The target is a Rieske domain-containing protein.

Target sequence: MAQWVRLCGVGEAPAVGKVMESEAGGVEICLANVNGELSAIDNVCPHRQGPMGQGWLEGEAVVCPWHSWTFSLKTGLSEYPVHERVDVFAVRVEGEDVMVNLEPEPRGAGLNLSGGDGTRG

Starting antibody Fv, numbered sequentially along each chain: VH: QVELVQSGAEVKKPGESLKISCKGSGYDLDDYWIGWVRQAPGKGLEWMGIIPLYNGKARYSPSFQGQVTISADKSISTAYLQWSSLKASDTAMYYCATMDFSDDDKDYWGQGTLVTVSS VL: DIALTQPASVSGSPGQSITISCTGTSSDSKSFALVSWYQQHPGKAPKLMIYDVNKRPSGVSNRFSGSKSGNTASLTISGLQAEDEADYYCSSPSVESSGEVFGGGTKLTVL

Folding the sequences together gives this model.
């Protein structure tokens, strides 16, 4: 079930090429701005709970500042190490507000974007 | 078993270059990082920096940024610590270390490489 | 930006309990919530004794325990034995250090 809530004001969102820590509905969120497009993932690194929003972007991935675990903003899948994942949250701008859907994106959705290899998660 | 084996002790003069190694075995290299730790004689442990073997992109603590080079050769499971010009103050024991998070957060340390820099 | 302060030395007699403190600055409370403790005997690599404040890796004696109150973490060794004589270091994750920060170390002497 979709749970759209306000994350922050548009003026509080990160600048292009930046990430920040945020929170809504008791969920810690890393909010990122890649080329003007906002994305959101879980702020809690699965390694040792490192704060993803205190990290940085490398391309379309966020690097955890503690031990460099690296996660795709599109899929939540790790680029380093293998076989890890964080939740991805849908983001949209409504007027002056950045809204986030606290129901995470389905884990299979990101895997299907490039190839049309038709599994539903 | 995870094992980190470091290169042997070094005796050098100021101004010489040096590259020491840390070879890992027994784990999936794409999942592991190597950290380097310095311990000057009679002194405490100092974190130097970290390198994930996956991409070879080292990161350094501020005290060591620009002072050493951390690198890796993934094809032989080896991380390196390198000086272009040694100083007497570089005399120390150097450890490599990692953590196997698939086992109850165990740590793994190399045996240490003693580097002595004197005239 | 976190700094960890430990006493230079502590001592105890066999069978007693001792506590080693590690006091952090308050600049990064998330990092300090994950304090670890390492034991180092002369000429040996450090060994992890406690992680995440109070958790023991498998193979570490339950004589070792950890706790935290405010910005001070503590390692307690009960039933002190001669082989516990070593240097002890606390550590914490750190964004600024790109990994970890260590305390200055505490020499434990068993009398």
């Amino acid at each position: 079930m979709a749970q759209w809530v306000r994350l922050c004001g548009v003026g509080e969102a990160p600048a292009v090429g930046k990430v920040m820590e945020s929170e809504a509905g008791g969920v810690e969120i890393c909010l990122a701005n890649v080329n003007g497009e906002l994305s959101a993932i879980d702020n809690v690194c699965p390694h040792r709970q490192g704060p993803m929003g205190q990290g940085w972007l490398e391309g379309e991935a966020v690097v955890c500042p503690w031990h460099s675990w690296t996660f795709s903003l599109k899929t939540g899948l790790s680029e380093y190490p293998v076989h890890e994942r964080v939740d991805v949250f849908a983001v949209r701008v409504e007027g002056e507000d950045v809204m986030v859907n606290l129901e995470p994106e389905p884990r299979g959705a990101g895997l299907n974007l490039s190839g049309g290899d038709g599994t539903r998660g | 078993q995870v094992e980190l084996v470091q290169s042997g002790a070094e005796v050098k003069k100021p101004g010489e270059s040096l590259k020491i190694s840390c070879k890992g075995s027994g784990y999936d290299l794409d999942d592991y990082w190597i950290g380097w730790v310095r311990q000057a004689p009679g002194k405490g442990l100092e974190w130097m920096g970290i390198i994930p073997l996956y991409n070879g992109k080292a990161r350094y603590s501020p005290s060591f940024q620009g002072q050493v080079t951390i690198s890796a050769d993934k094809s032989i499971s080896t991380a390196y610590l390198q000086w272009s010009s040694l100083k007497a103050s570089d005399t120390a024991m150097y450890y490599c270390a990692t953590m196997d998070f698939s086992d109850d957060d165990k740590d793994y340390w190399g045996q240490g490489t003693l580097v002595t820099v004197s005239s | 930006d976190i700094a960890l302060t430990q006493p230079a030395s502590v001592s105890g007699s066999p069978g007693q309990s001792i506590t080693i403190s590690c006091t952090g600055t308050s600049s990064d409370s998330k990092s300090f919530a994950l304090v670890s403790w390492y034991q180092q005997h002369p000429g040996k690599a450090p060994k992890l004794m406690i992680y995440d404040v109070n958790k023991r890796p498998s193979g570490v004696s339950n004589r070792f325990s950890g706790s935290k109150s405010g910005n001070t973490a503590s390692l307690t060794i009960s039933g002190l034995q001669a082989e516990d004589e070593a240097d002890y270091y606390c550590s914490s994750p750190s964004v600024e250090s790109s990994g970890e920060v260590f305390g200055g170390g505490t020499k434990l002497t068993v009398l």

All structures and binding outcomes here are computed predictions, not measurements.

## Mutant 1

Is the mutant with heavy-chain K57H and light-chain P93W predicted to be a poorer binder than the starting design? Yes, a far poorer one. Heavy-chain K57 originally forms a salt bridge with target E58, and light-chain P93 rests against target W66. The mutant cannot be placed reliably on the target. Losing the charge pair or crowding W66 with a second tryptophan could each be responsible.

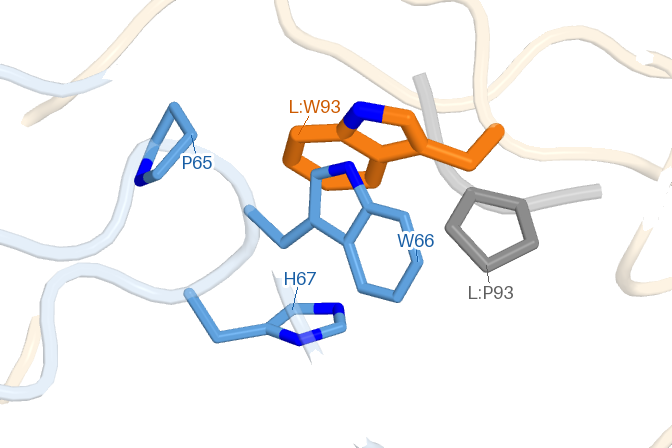
Light-chain P93W is overlaid on the earlier pose near target P65, W66 and H67, with the old side chain gray, the new one orange and target residues blue. Here and below, any dashes link polar atoms that lie close in one sampled model; the text goes by what most predictions agree on, which may be fewer bonds.

## Mutant 2

Do heavy-chain D28A and light-chain V95I weaken or strengthen predicted binding? Neither; it is about steady, and the start remains the running best. Heavy-chain position 28 loses only a glancing contact with target V82. Light-chain I95 keeps valine's contact with target P65 and also reaches Q54, but extra hydrocarbon beside that polar residue brings no evident benefit.

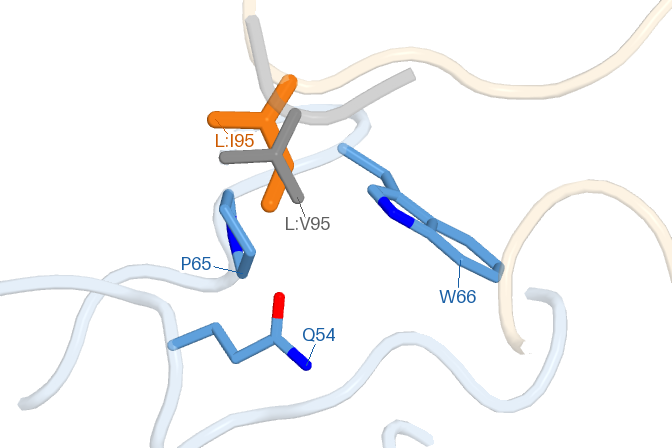
Light-chain V95I is shown with target Q54, P65 and W66.

## Mutant 3

Might heavy-chain D31S be expected to make binding poorer? No; binding should be similar, and the edit is not kept. In CDR-H1, aspartate lies against target P81 and hydrogen-bonds to the V82 backbone, whereas serine only grazes Y80, P81 and V82. The aspartate's contacts seem dispensable, though a new one between light-chain L34 and target R48 may compensate.

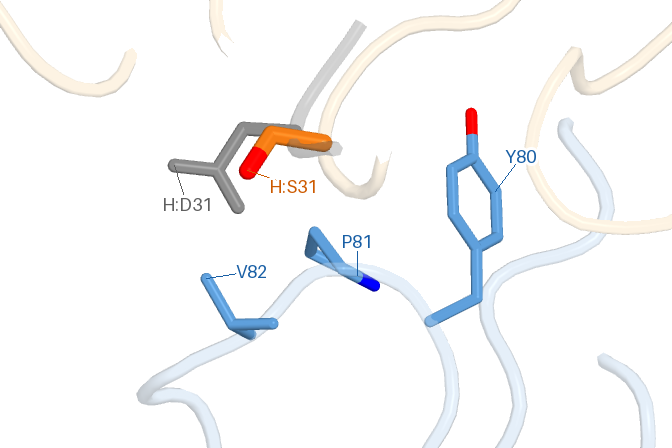
Heavy-chain D31S is shown with target Y80, P81 and V82.

## Mutant 4

Are heavy-chain D30T and F101L predicted to strengthen or weaken binding? They are predicted to strengthen it, and both enter the running best. Heavy-chain position 30 skims target Y80 before and after. In CDR-H3, F101 has no consistent contact, but leucine settles against target W69 and P81.

Heavy-chain M99 also meets target R48, while the heavy-chain Y32 backbone loses its hydrogen bond to target Y80 and light-chain E100 loses its salt bridge to R48. The new nonpolar packing may outweigh those losses, but neither edit can be credited alone.

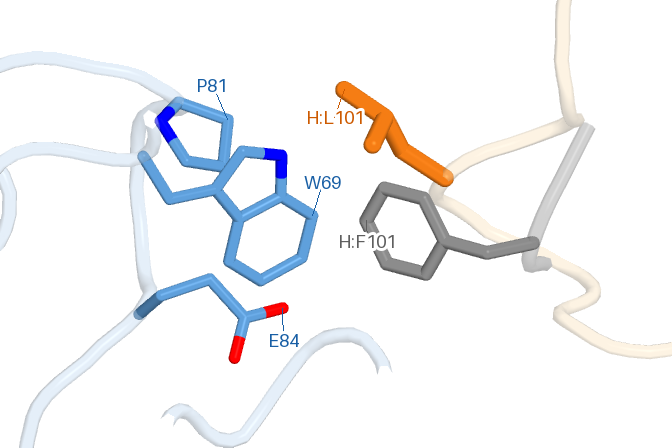
Heavy-chain F101L is shown with target W69, P81 and E84.

## Mutant 5

Is it true that, with light-chain V95T, predicted binding falls short of the running best? No; it improves, and the edit is carried forward. Threonine is close to valine in shape and preserves this CDR-L3 position's contact with target P65. It also adds hydrogen bonds to target Q54 and W66, so its hydroxyl is the likely source of the gain.

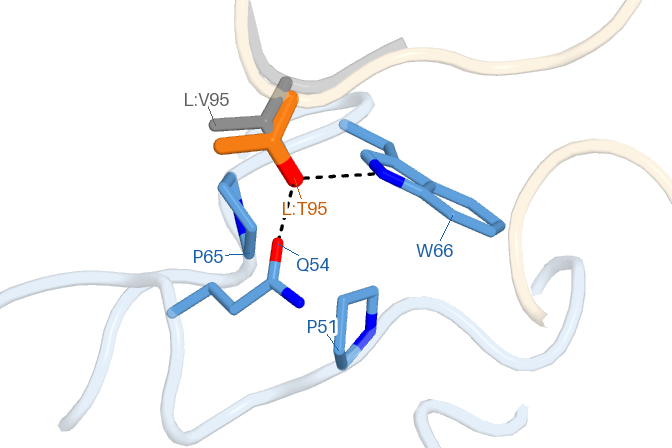
Light-chain V95T is shown with target P51, Q54, P65 and W66.

## Mutant 6

Is the heavy-chain I50N mutant modelled as a poorer binder than the running best? Yes, much poorer, so it is dropped. This CDR-H2 isoleucine presses against target H67, while asparagine merely brushes S68.

Contacts rearrange elsewhere: heavy-chain W33 gains a hydrogen bond to the target H67 backbone, for example, but heavy-chain D31, M99 and L101 lose contacts with target V82, R48 and W69, respectively. A polar amide appears to be a poor substitute for nonpolar support of the histidine.

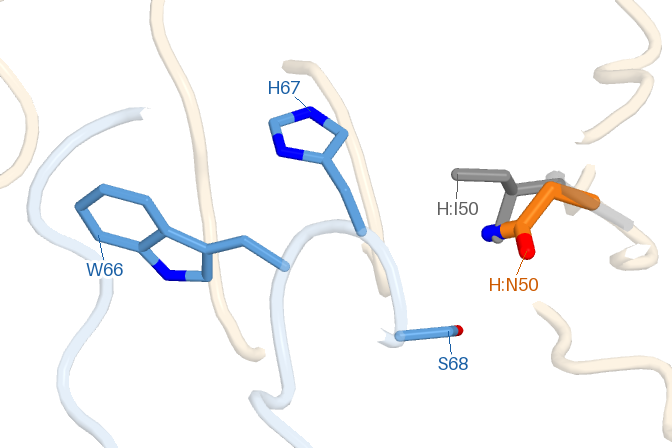
Heavy-chain I50N is shown with target W66, H67 and S68.

## Mutant 7

Does heavy-chain I50T weaken or strengthen computed binding? It weakens it, and isoleucine stays. Threonine loses the contact with target H67 and finds no lasting replacement, while heavy-chain R59 loses its hold on target P65 and S68. Like asparagine, threonine probably offers too little hydrophobic bulk here.

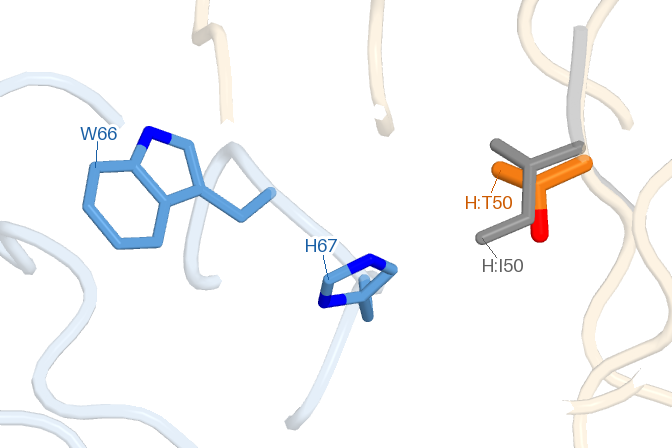
Heavy-chain I50T is shown with target W66 and H67.

## Mutant 8

Might the light-chain S98I mutant be expected to bind more poorly? Yes, far poorer binding is expected, and the edit is discarded. This CDR-L3 serine only lightly touches target P65 and W66, and the mutant yields no dependable pose, so contacts do not explain the loss. A larger, branched side chain may crowd the site or distort the loop.

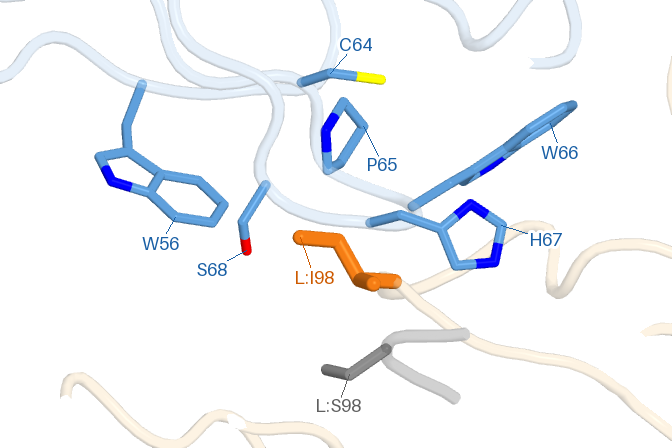
Light-chain S98I is overlaid on the earlier pose near target W56, P65, W66 and H67.

## Mutant 9

Are heavy-chain T30M and R59F predicted to strengthen or weaken binding? They are predicted to weaken it, and neither is kept. Methionine, like threonine, just grazes target Y80. Heavy-chain R59 lies against target W56 and P65 and hydrogen-bonds to S68 and the P65 backbone. Phenylalanine touches W56 and S68 but cannot supply those bonds. That is a plausible cause, although the paired edit prevents a firm assignment.

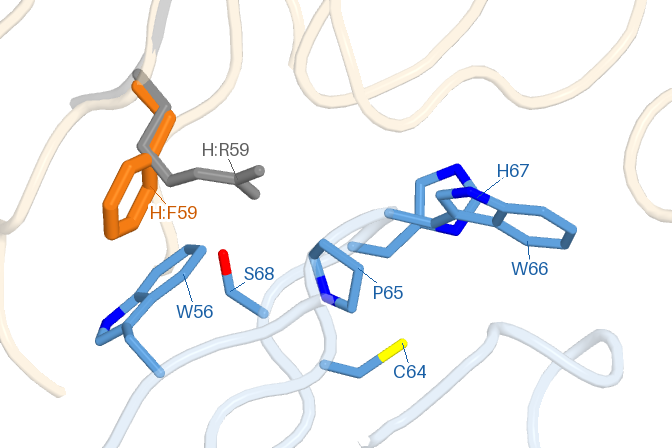
Heavy-chain R59F is shown with target residues including W56, P65 and S68.

## Mutant 10

Is it true that, with heavy-chain T30R, the antibody is no longer predicted to bind as well? Yes; it should bind less well, so threonine stays. Arginine trades a faint contact with target Y80 for packing against V82. Heavy-chain Y32 regains its backbone hydrogen bond to Y80, but heavy-chain L101 leaves target W69. The long, charged side chain may disturb neighboring packing.

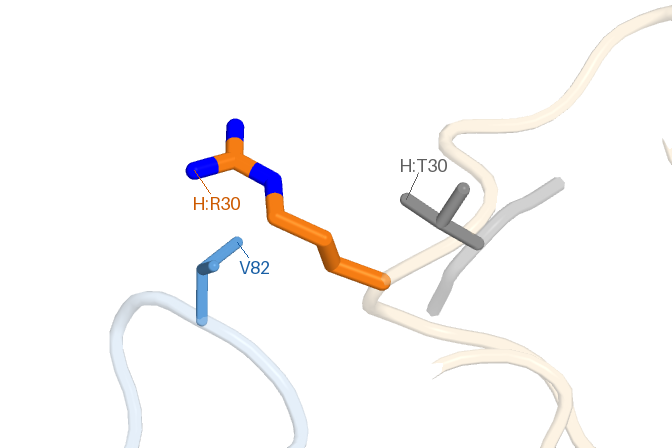
Heavy-chain T30R is shown with target V82.

## Mutant 11

Is the light-chain S31I mutant predicted to be a poorer binder than the running best? No, a roughly equivalent one, and the edit is not adopted. This CDR-L1 serine scarcely reaches target W66, and isoleucine makes no stable contact, so little changes at the interface.

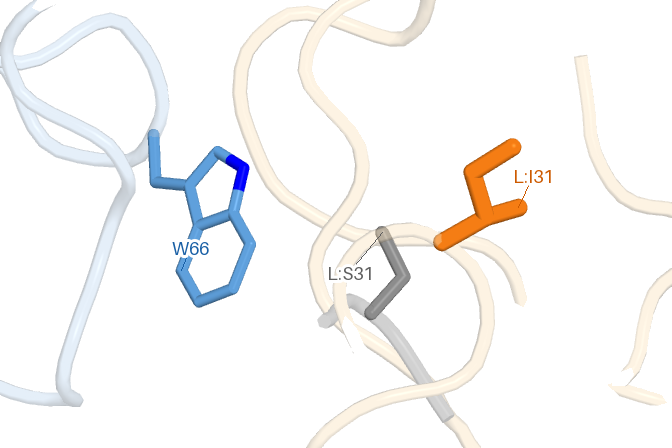
Light-chain S31I is shown with target W66.

## Mutant 12

Does light-chain G99F weaken or strengthen modelled binding? It weakens it, and glycine is retained. In CDR-L3, glycine sits lightly beside target W66 and H67. Phenylalanine packs against H67, but heavy-chain W33 and I50 both lose that residue, and heavy-chain R59 shifts its packing from target P65 to S68. The new ring seems to displace better partners for the histidine.

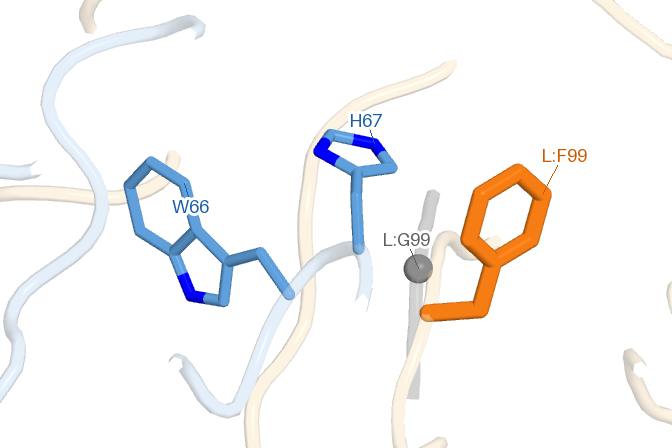
Light-chain G99F is shown with target W66 and H67.

## Mutant 13

Might heavy-chain R59H be expected to make binding poorer? Yes, poorer binding is expected, so arginine remains. Histidine still meets target W56 but loses the P65 packing and the hydrogen bonds to P65 and S68. Heavy-chain L101 also parts from target W69. This single edit suggests that a ring against W56 cannot replace arginine's reach and hydrogen-bond donors.

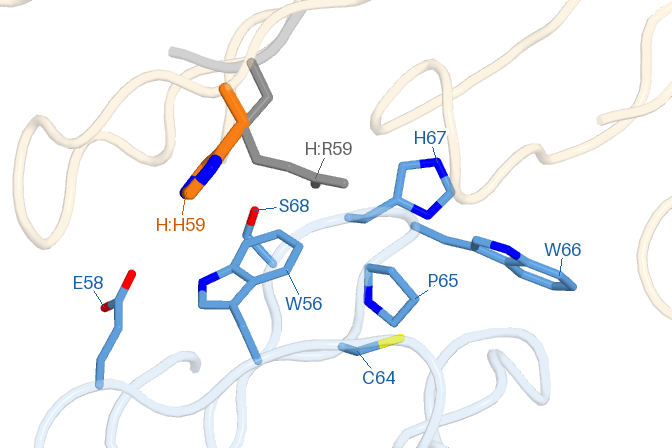
Heavy-chain R59H is shown with target residues including W56, E58, P65 and S68.

## Mutant 14

Is heavy-chain D31Y predicted to strengthen or weaken binding? It is predicted to strengthen it, and it joins the running best. Tyrosine gives up aspartate's hydrogen bond to the target V82 backbone, but keeps P81, adds packing against W69 and hydrogen-bonds through its own backbone to Y80.

Heavy-chain T30 now meets target V82, and light-chain L34 meets target R48. Since serine makes little difference here, the gain probably reflects how well an aromatic ring suits this tryptophan and proline patch, more than the removal of a charge.

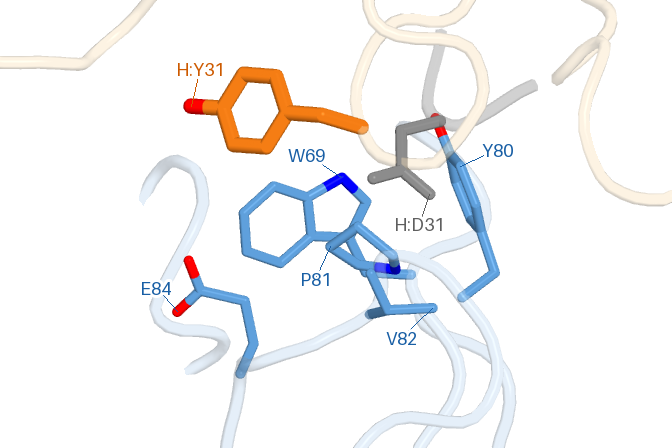
Heavy-chain D31Y is shown with target W69, Y80, P81, V82 and E84.

## Mutant 15

Is it true that heavy-chain L101F, which restores the starting residue, lowers predicted binding? No; it stays about the same, and the running best keeps leucine. In this background, leucine lies against target H47. Phenylalanine meets target R48 instead, and heavy-chain Y31 gains a hydrogen bond to target E84. Either hydrophobic residue seems to serve, another reason not to credit F101L alone for mutant 4.

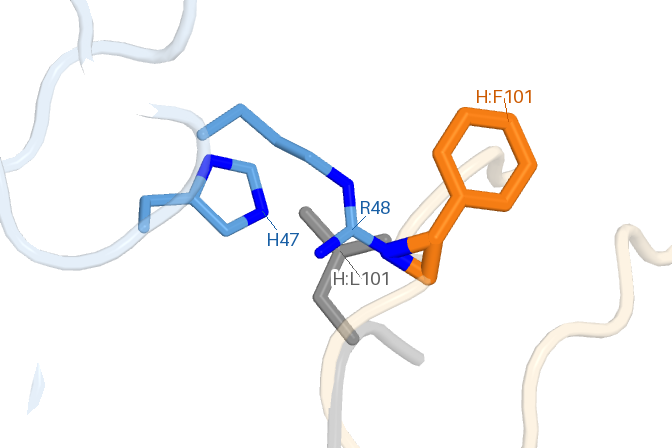
Heavy-chain L101F is shown with target H47 and R48.

## Mutant 16

With heavy-chain Y31 now present, is the light-chain S31I mutant predicted to be a poorer binder? Yes, far poorer, so serine stays. Again, a faint contact with target W66 disappears, but this time the antibody shifts on the target and heavy-chain R59 loses its packing against target P65. The local contacts do not explain so large a drop. An edit tolerated in one background may not be tolerated in another.

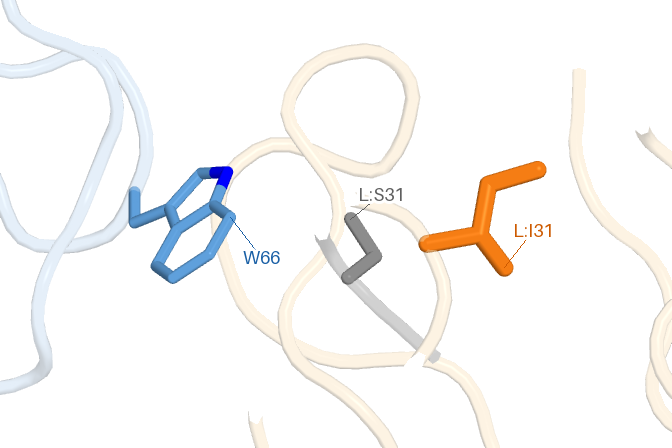
Light-chain S31I is shown beside target W66.

## Mutant 17

Does light-chain P93I weaken or strengthen predicted binding? It weakens it greatly, and proline is kept. Proline rests against target W66, while the mutant has no trustworthy placement. Proline's rigid ring may hold CDR-L3 in shape, or larger residues may not fit. Either reading agrees with mutant 1, which carries tryptophan here.

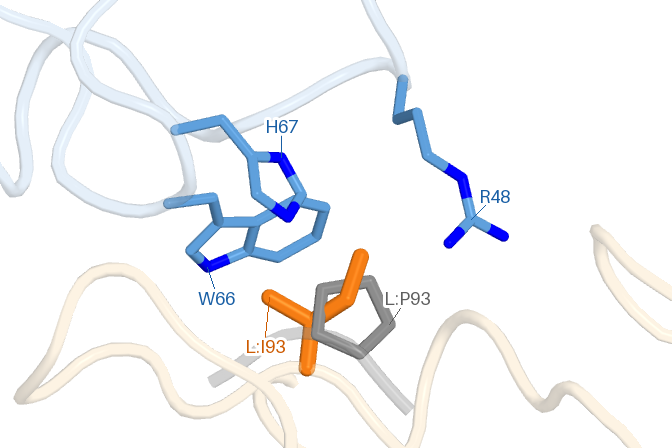
Light-chain P93I is overlaid on the earlier pose near target R48, W66 and H67.

## What the predictions favor

The overall best is mutant 14, carrying heavy-chain D30T, D31Y and F101L with light-chain V95T. It is predicted to bind far better than the start, with moderate confidence in the modelled interface.

Its sequence: VH: QVELVQSGAEVKKPGESLKISCKGSGYDLTYYWIGWVRQAPGKGLEWMGIIPLYNGKARYSPSFQGQVTISADKSISTAYLQWSSLKASDTAMYYCATMDLSDDDKDYWGQGTLVTVSS VL: DIALTQPASVSGSPGQSITISCTGTSSDSKSFALVSWYQQHPGKAPKLMIYDVNKRPSGVSNRFSGSKSGNTASLTISGLQAEDEADYYCSSPSTESSGEVFGGGTKLTVL

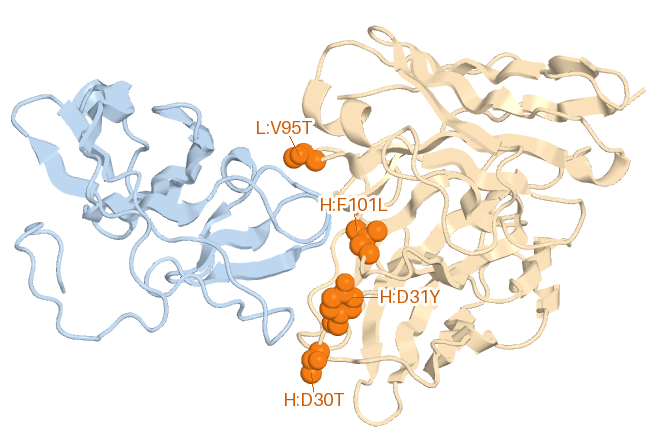
The final complex is shown with the target pale blue, the antibody pale orange and side chains that differ from the start as orange spheres.

Around target P65 to S68, the predictions favor hydrophobic heavy-chain I50 and W33 against H67, and the long, hydrogen-bonding heavy-chain R59 at P65 and S68. They also favor light-chain P93 against target W66 and a small hydroxyl-bearing residue at light-chain 95, within reach of target Q54 and W66.

At target W69 and P81, they favor tyrosine at heavy-chain 31, with threonine beside it at 30, while heavy-chain 101 accepts leucine or phenylalanine. The best design also retains salt bridges from heavy-chain K57 to target E58, light-chain K30 to target E21 and E28, and light-chain D52 to target R48, though none is tested alone.

The predictions argue against small polar residues at heavy-chain 50, rings at heavy-chain 59 and arginine at heavy-chain 30. They also disfavor added bulk at light-chain 93, 98 and 99, and isoleucine at light-chain 31 once heavy-chain Y31 is present.